# Reshaping a nanobody interface on a RinA family phage regulator

The target was a RinA family phage transcriptional regulator from Limosilactobacillus: MRKEVKSLVIVILKDYPSIDKKLKSRKFELMHPLHKRDENVGGGRAINRPWTYYDDMLITIDQDRYMHRLKREKEAIDLALQDAGDCTQKIIKECYFNPNHKTIKNLVATGDIWCSTTKAYKLRDQFIVDVAKKLDLDVF

The binder, a nanobody, started as: QVQLVESGGGLVQPRGSLRLSCAASGFISGIYAISWYRQAPGKEREMVSTIYFIGSETNYSDSVKGRFTISRDNAKNTVYLHMNSLKPEDTAVYYCNALLMGRSPWGQGTQVTVSS

Backbone model:
């Protein structure tokens, strides 16, 4: 797997707990945009659109695409978690979702997971591949 | 949806410097990362450096660490590769690649030639 894809998925996993909050914040911004209205709106011609109107429209389209990306990230991780066994879920939750970002070695040493360190790394890496494929990233 | 245009390549003497540009257009909010790759004649394309747009990380191949720096200008939607201490072995076509969902586009490439 390409190193940049693996590193990217890890960043996405660490951001996963924040996605719902980000989606709510972006939805509010799109519903209540802080747009400057042209001073001519009250007395201007209906057929003349100011140049700022086109800029605002482009920003709104780009923000919609950003929300779509976040939704796909959340869906990909949720589906990969549903497909994963209990050990894998624990690894991902404790290593990436928990702000403390525990290590696999710590989870094995404390008995929080019941698999060997070697198997735990394989399960983690397979989950990363599964998420990357669900995001349709260029994995190889 | 995303287009990449490389520029700034050319002929340079050993131990010289050069700055490559990768200008991105289109659906730029979908870009996760931009990578520079290079390909010398008869060799496979290899990763040189990556800059991530989520987070603040950069990454370098061992062959360029300490000599090359990747950076971005968000106002211009452009990624730069600052190449210092250039060697004849750095001679290649340099490509940028945008990592996003679905197809990950490549630029057309820019030639860098370090004279011996």
């Amino acid at each position: 797997m390409r190193k940049e894809v693996k590193s990217l998925v890890i960043v996405i996993l660490k951001d996963y707990p924040s996605i719902d909050k980000k989606l709510k914040s972006r939805k509010f911004e799109l519903m209540h945009p802080l747009h400057k209205r042209d001073e001519n709106v009250g007395g201007g011609r209906a057929i003349n659109r100011p140049w700022t109107y086109y800029d605002d429209m482009l920003i709104t389209i780009d923000q919609d695409r950003y929300m779509h990306r976040l939704k796909r990230e959340k869906e990909a991780i949720d589906l990969a978690l549903q497909d994963a066994g209990d050990c894998t879920q624990k690894i991902i939750k404790e290593c990436y979702f928990n702000p403390n970002h525990k290590t696999i070695k710590n989870l094995v040493a404390t008995g929080d997971i019941w698999c060997s360190t070697t198997k735990a790394y394989k399960l983690r890496d397979q989950f990363i591949v599964d998420v990357a494929k669900k995001l349709d990233l260029d994995v190889f | 949806q995303v287009q990449l245009v490389e520029s700034g390549g050319g002929l340079v003497q050993p131990r010289g410097s050069l700055r490559l540009s990768c200008a991105a257009s289109g659906f730029i909010s979908g870009i996760y990362a931009i990578s520079w790759y290079r390909q010398a004649p008869g060799k496979e394309r290899e990763m040189v450096s990556t800059i991530y747009f989520i987070g603040s990380e950069t990454n370098y191949s061992d062959s360029v660490k300490g000599r090359f720096t990747i950076s971005r200008d968000n106002a211009k939607n452009t990624v730069y590769l600052h190449m210092n201490s250039l060697k004849p072995e750095d001679t290649a076509v340099y490509y940028c690649n945008a990592l996003l969902m679905g197809r990950s586009p490549w630029g057309q490439g820019t030639q860098v030639t370090v004279s011996s």

Residues are numbered sequentially along each chain, not by an antibody scheme. The site centred on a hydrophobic helical patch formed by target V5, L8, V11 and I12. Around it lay target R2 and E4, a helical stretch bearing target R65, R69, R72 and E73, and the target's tail, L135 to F140. All structures and binding effects described here were computed, and none was measured.

## The hydrophobic patch

The first step was Y52F/L99I. In the binder's CDR2, Y52 had rested against target E4, S7 and L8 and hydrogen-bonded to the E4 backbone, while L99 in CDR3 had touched target E4, V5 and L8. The pair was predicted to stabilize the complex and became the working design. F52 kept target S7 and L8, I99 met target R2 and E4, and binder S104 gained a hydrogen bond to target R2. The tyrosine hydroxyl appeared dispensable, though neither substitution could be credited alone.

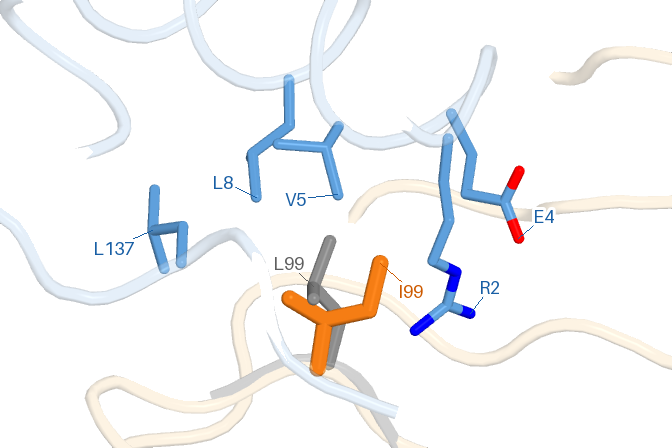
L99I is shown with the old side chain gray, the new one orange, and target R2, E4, V5, L8 and L137 blue. These views use one predicted model apiece and draw its polar contacts as dashes; the text goes by what most predictions agree on, which may be fewer bonds.

F52V/I99P revisited both positions, replacing the ring on target S7 and L8 and the isoleucine beside target R2 and E4. It was far inferior by the score and was dropped. The binder adopted a different pose, in which V52 had no lasting contact and the P99 backbone hydrogen-bonded to target R2. Valine may have been too short to reach the helix.

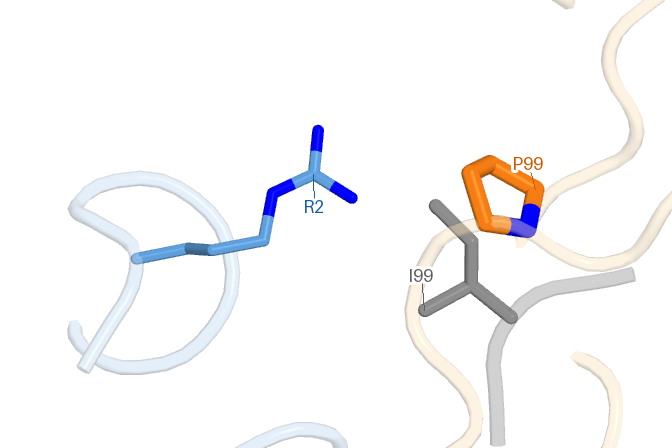
I99P is shown beside target R2.

Next came S35T/F52W/N97H. S35 in CDR1 had grazed target E4, F52 had covered target S7 and L8, and N97 in CDR3 had hydrogen-bonded to target R2. The set was expected to reduce affinity sharply and was discarded. No reliable pose emerged, possibly because the larger side chains crowded the interface.

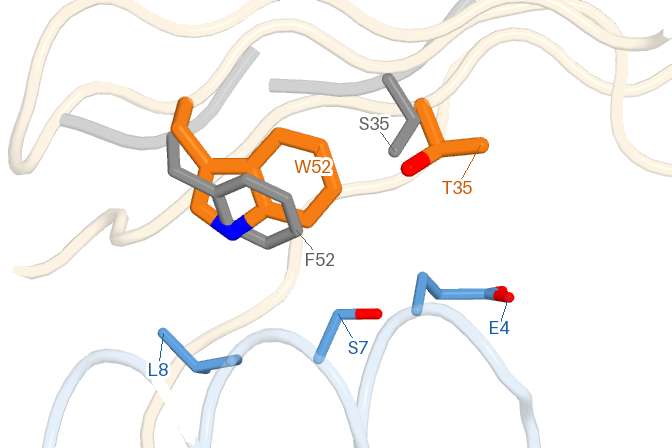
F52W and S35T are shown with target E4, S7 and L8.

## The charged borders and the tail

Y32E/S104R altered two loops. Y32 in CDR1 had spanned target L8, I12, R69, E73 and L137, hydrogen-bonding to E73, and S104 in CDR3 had bonded to target R2. The variant was predicted to destabilize the complex greatly and was not kept. It could not be placed with confidence; each new charge may have met a like one, at target E73 and R2 respectively.

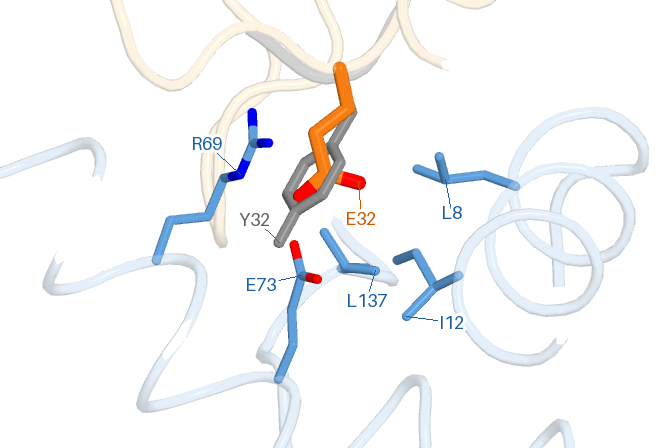
Y32E is shown among target L8, I12, R69, E73 and L137.

I31Y/Y32R/I99L replaced the same tyrosine, along with I31, which had brushed target R69, and I99, which had touched target R2 and E4. Far inferior by the score, it was set aside. No dependable pose was available to explain this, although arginine would plausibly sit poorly between target L8 and R69.

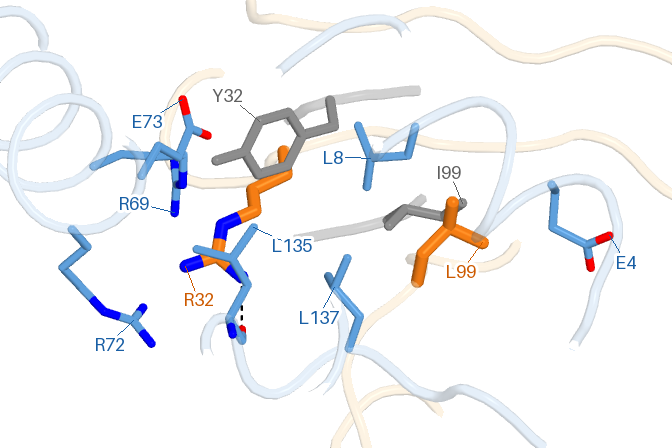
Y32R and I99L are shown with target residues including E4, L8, R69 and E73.

N97D/R103E made CDR3 more acidic. N97 had bonded to target R2, while R103 had only skimmed target V139. The pair was expected to hurt badly and was dropped. Its pose was uncertain, a reminder that adding negative charge near an arginine does not guarantee a salt bridge.

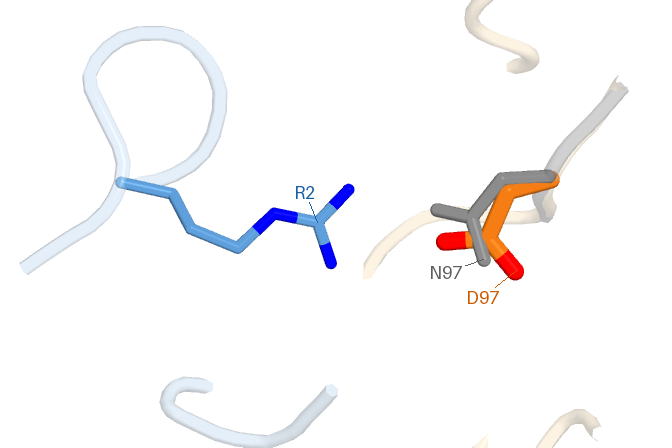
N97D is shown beside target R2.

In G26D/Y32A/G55M, G26 of CDR1 had lacked a steady partner, Y32 had reached from target L8 to E73, and G55 of CDR2 had grazed target V11. This step was expected to reduce affinity greatly and was rejected. No convincing pose formed, perhaps because alanine left much of the tyrosine's space empty.

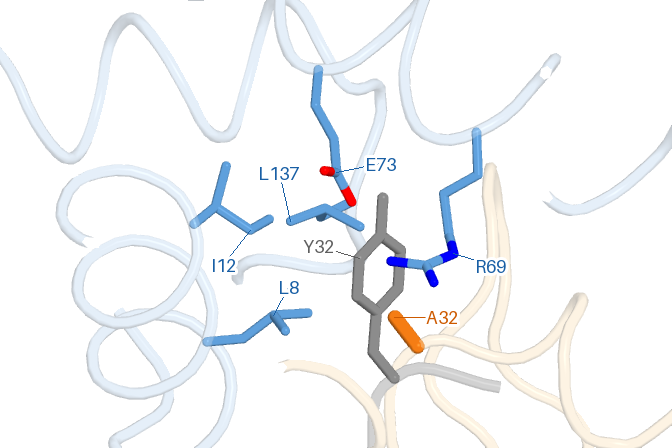
Y32A is shown among target L8, I12, R69, E73 and L137.

S35D/G102N changed the serine near target E4 and a CDR3 glycine whose backbone had hydrogen-bonded to that of target D136. It was far inferior by the score, so the working design stood. The pose was unresolved. Repulsion between D35 and target E4 was a possible cause, but this step could not separate the two substitutions.

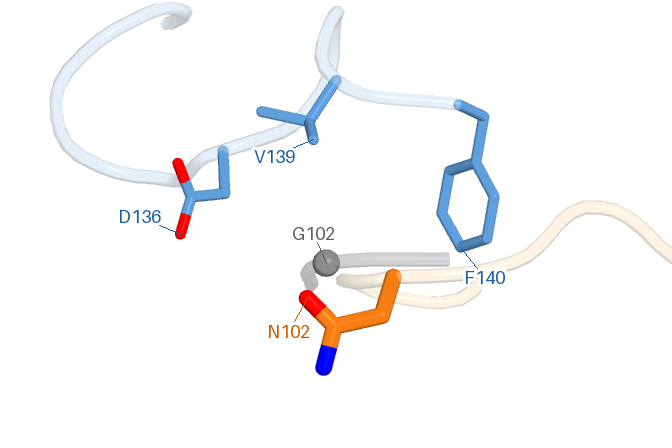
G102N is shown with target D136, V139 and F140.

## The arginine-rich helix and the neighbouring patch

G30D/Y32L lay entirely in CDR1, where G30 had lightly touched target R69 and Y32 had held its broad contacts and its bond to target E73. The pair was expected to enhance affinity and joined the working design. D30 formed a salt bridge with target R65, and L32 lay against target L8 and R69. Binder S29 gained target Y66, F52 gained target V11, and the I31 backbone bonded to target R69, although S29 lost its bond to target D62 and I54 left target L8. Leucine probably preserved hydrophobic packing that glutamate, arginine and alanine could not, but the gain may have come from the salt bridge.

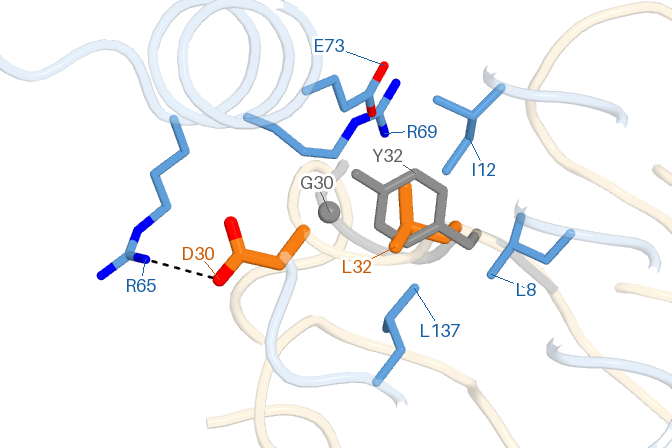
Y32L and G30D are shown with target L8, I12, R65, R69, E73 and L137.

F52T/I99W followed. By then F52 covered target S7, L8 and V11, and I99 touched target L8 and F140. The variant was predicted to destabilize the complex severely and was discarded. T52 touched target V11 and bonded to target D15, while W99 covered target E4, V5 and L8. The pose shifted, pulling L32 off target L8 and breaking the hydrogen bonds from framework Y37 to target R2 and E4. The new contacts apparently did not repay those losses.

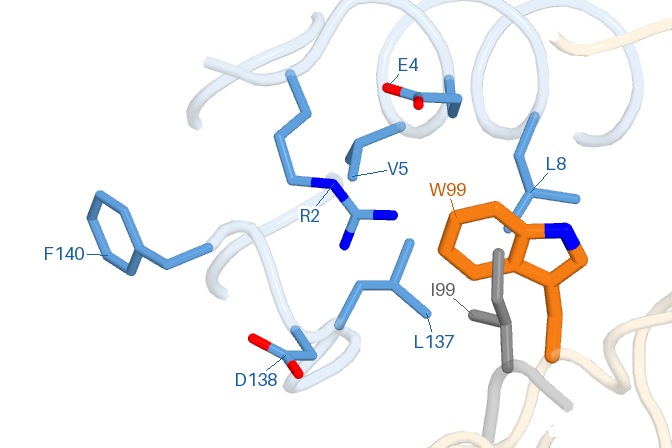
I99W is shown with target residues including E4, V5, L8 and F140.

D30P/I99R/G102P replaced the binder's partners for target R65, for target L8 and F140, and for the target D136 backbone. It was expected to hurt greatly and was not retained. No trustworthy pose resulted. Proline offers neither a charge nor a backbone NH, and arginine brings charge to a hydrophobic spot, so any of the three could have contributed.

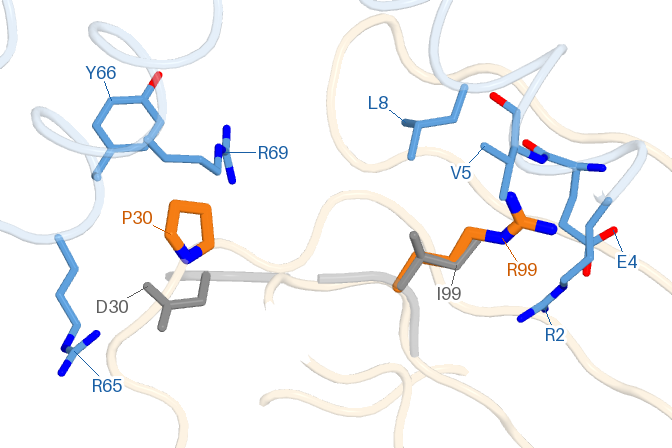
I99R and D30P are shown with target residues including R2, L8, R65 and R69.

In I31K/F52G, the I31 backbone had bonded to target R69, and F52 had covered target S7, L8 and V11. The result was far inferior by the score and was dropped. The binder had no clear placement. Losing the ring probably removed important packing, and lysine may have been repelled by target R69.

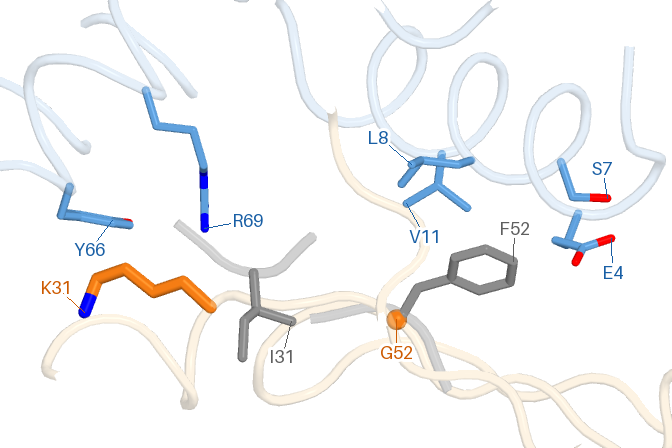
F52G and I31K are shown with target residues including S7, L8, V11 and R69.

## The tail and the rim of the site

The next step was F53M/G55N/G102N. Neither F53 nor G55 in CDR2 had a persistent contact, while G102 had its backbone bond to target D136. The set was superior by the score and was carried forward. N102 kept that bond and also packed against target D136, N55 grazed target V11, and M53 made no steady contact; I31 lost its bond to target R69. The extra tail contact may have helped, and the tolerance of N102 here cast suspicion on S35D in the earlier pair.

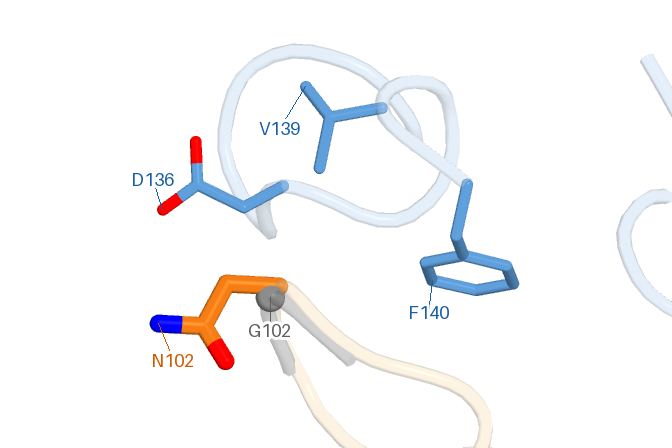
G102N is shown against target D136, V139 and F140.

F27Y/M101T/S104G came next. F27 in CDR1 had leaned on target R65, M101 in CDR3 on target R72 and L135, and S104 had touched target F140 while bonding to target R2. The variant was expected to reduce affinity markedly and was rejected. Y27 retained target R65, and T101 bonded to target R72 but missed target L135. G104 lost its contacts, and N102 lost its backbone bond to target D136, suggesting a loosened hold on the tail.

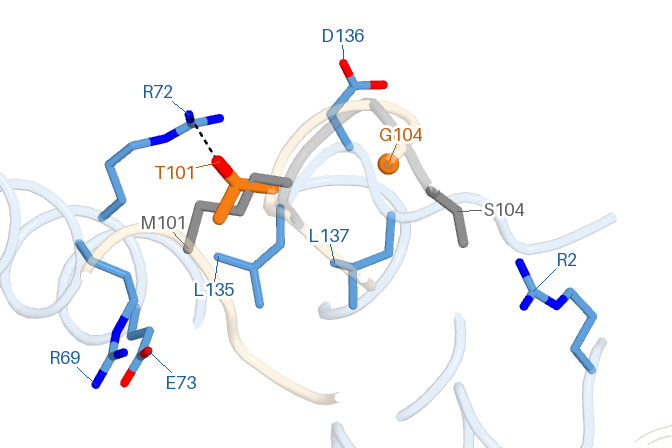
M101T and S104G are shown with target residues including R2, R72, L135 and D136.

D30Y/M101Q exchanged the aspartate paired with target R65 and the methionine on target R72 and L135. It was predicted to destabilize the complex strongly and was dropped. Y30 touched target R65 without a salt bridge, Q101 bonded to target R72 but lost target L135, and S29 left target Y66. Once more, a new hydrogen bond seemed unable to offset the lost contacts.

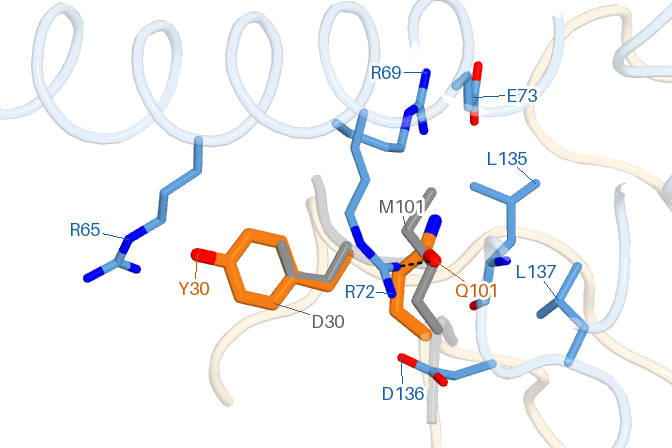
M101Q and D30Y are shown with target residues including R65, R72 and L135.

S35L/N55G changed two residues in faint contact with target E4 and V11, respectively. It was about level by the score, and the working design was retained. L35 and framework M47 packed against target E4, I31 regained its bond to target R69, and G55 had no stable partner. The added contacts brought no evident net benefit.

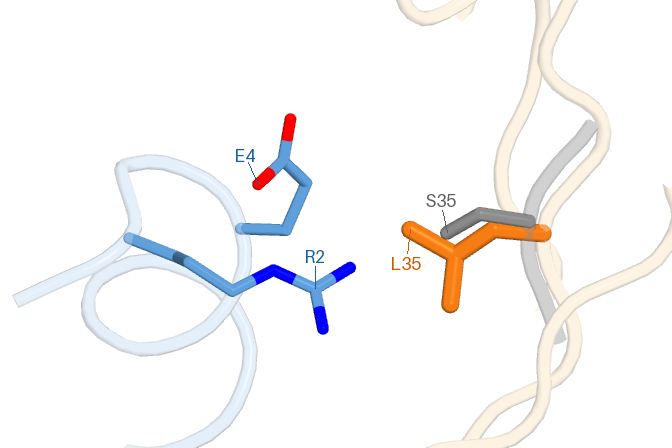
S35L is shown with target R2 and E4.

I54M/N55T altered CDR2, where I54 had touched target V11, I12 and D15 and N55 had skimmed target V11. The pair was expected to hurt and was not kept. M54 held target V11 and D15 but lost I12, T55 remained marginal, and S29 left target Y66. Branched isoleucine may have fitted this patch more closely than flexible methionine.

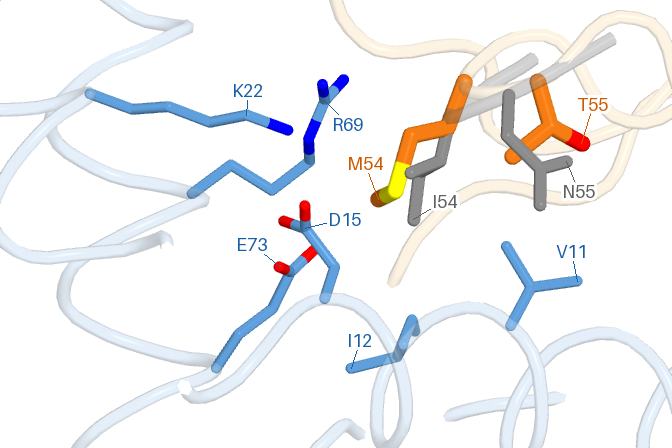
I54M and N55T are shown with target residues including V11, I12 and D15.

In F27M/S35D/S104R, F27 had rested on target R65, S35 had grazed target E4, and S104 had engaged target R2 and F140. The variant was inferior by the score and was discarded. M27 kept target R65, while R104 kept target F140 and formed a salt bridge with target E4. However, D35 lay close to target E4 and R104 close to target R2; N97 also lost its bond to target R2, and I99 left target F140. The two like-charge pairings probably outweighed the new bridge.

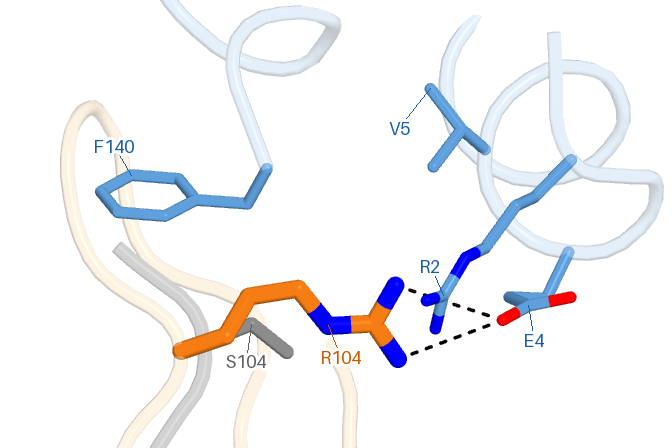
S104R is shown with target R2, E4, V5 and F140.

## The whole interface

The best design carried G30D/Y32L/Y52F/F53M/G55N/L99I/G102N. It was far superior to the start by the score, with a confidently predicted interface: QVQLVESGGGLVQPRGSLRLSCAASGFISDILAISWYRQAPGKEREMVSTIFMINSETNYSDSVKGRFTISRDNAKNTVYLHMNSLKPEDTAVYYCNAILMNRSPWGQGTQVTVSS

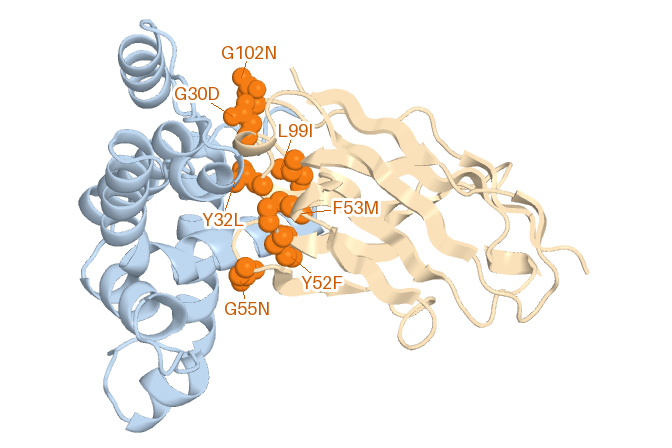
The final complex is shown with the target pale blue, the binder pale orange, and side chains that differ from the start as orange spheres.

The predictions favored a binder that covered target L8, V11 and I12 with well-sized hydrophobic side chains: L32, F52, I54 and I99. Around that core they favored an acidic D30 and a packing residue such as F27 against target R65, with neutral hydrogen-bonding Y37, N97 and S104 facing target R2. At the tail, they favored the long, nonpolar M101 reaching target L135 and a backbone bond from N102 to target D136.

They disfavored binders with alanine or a charge at position 32, small residues or tryptophan at 52, proline, arginine or tryptophan at 99, polar residues at 101, or like charges beside target R2 and E4. Because every step combined substitutions, these preferences remain inferences about individual positions.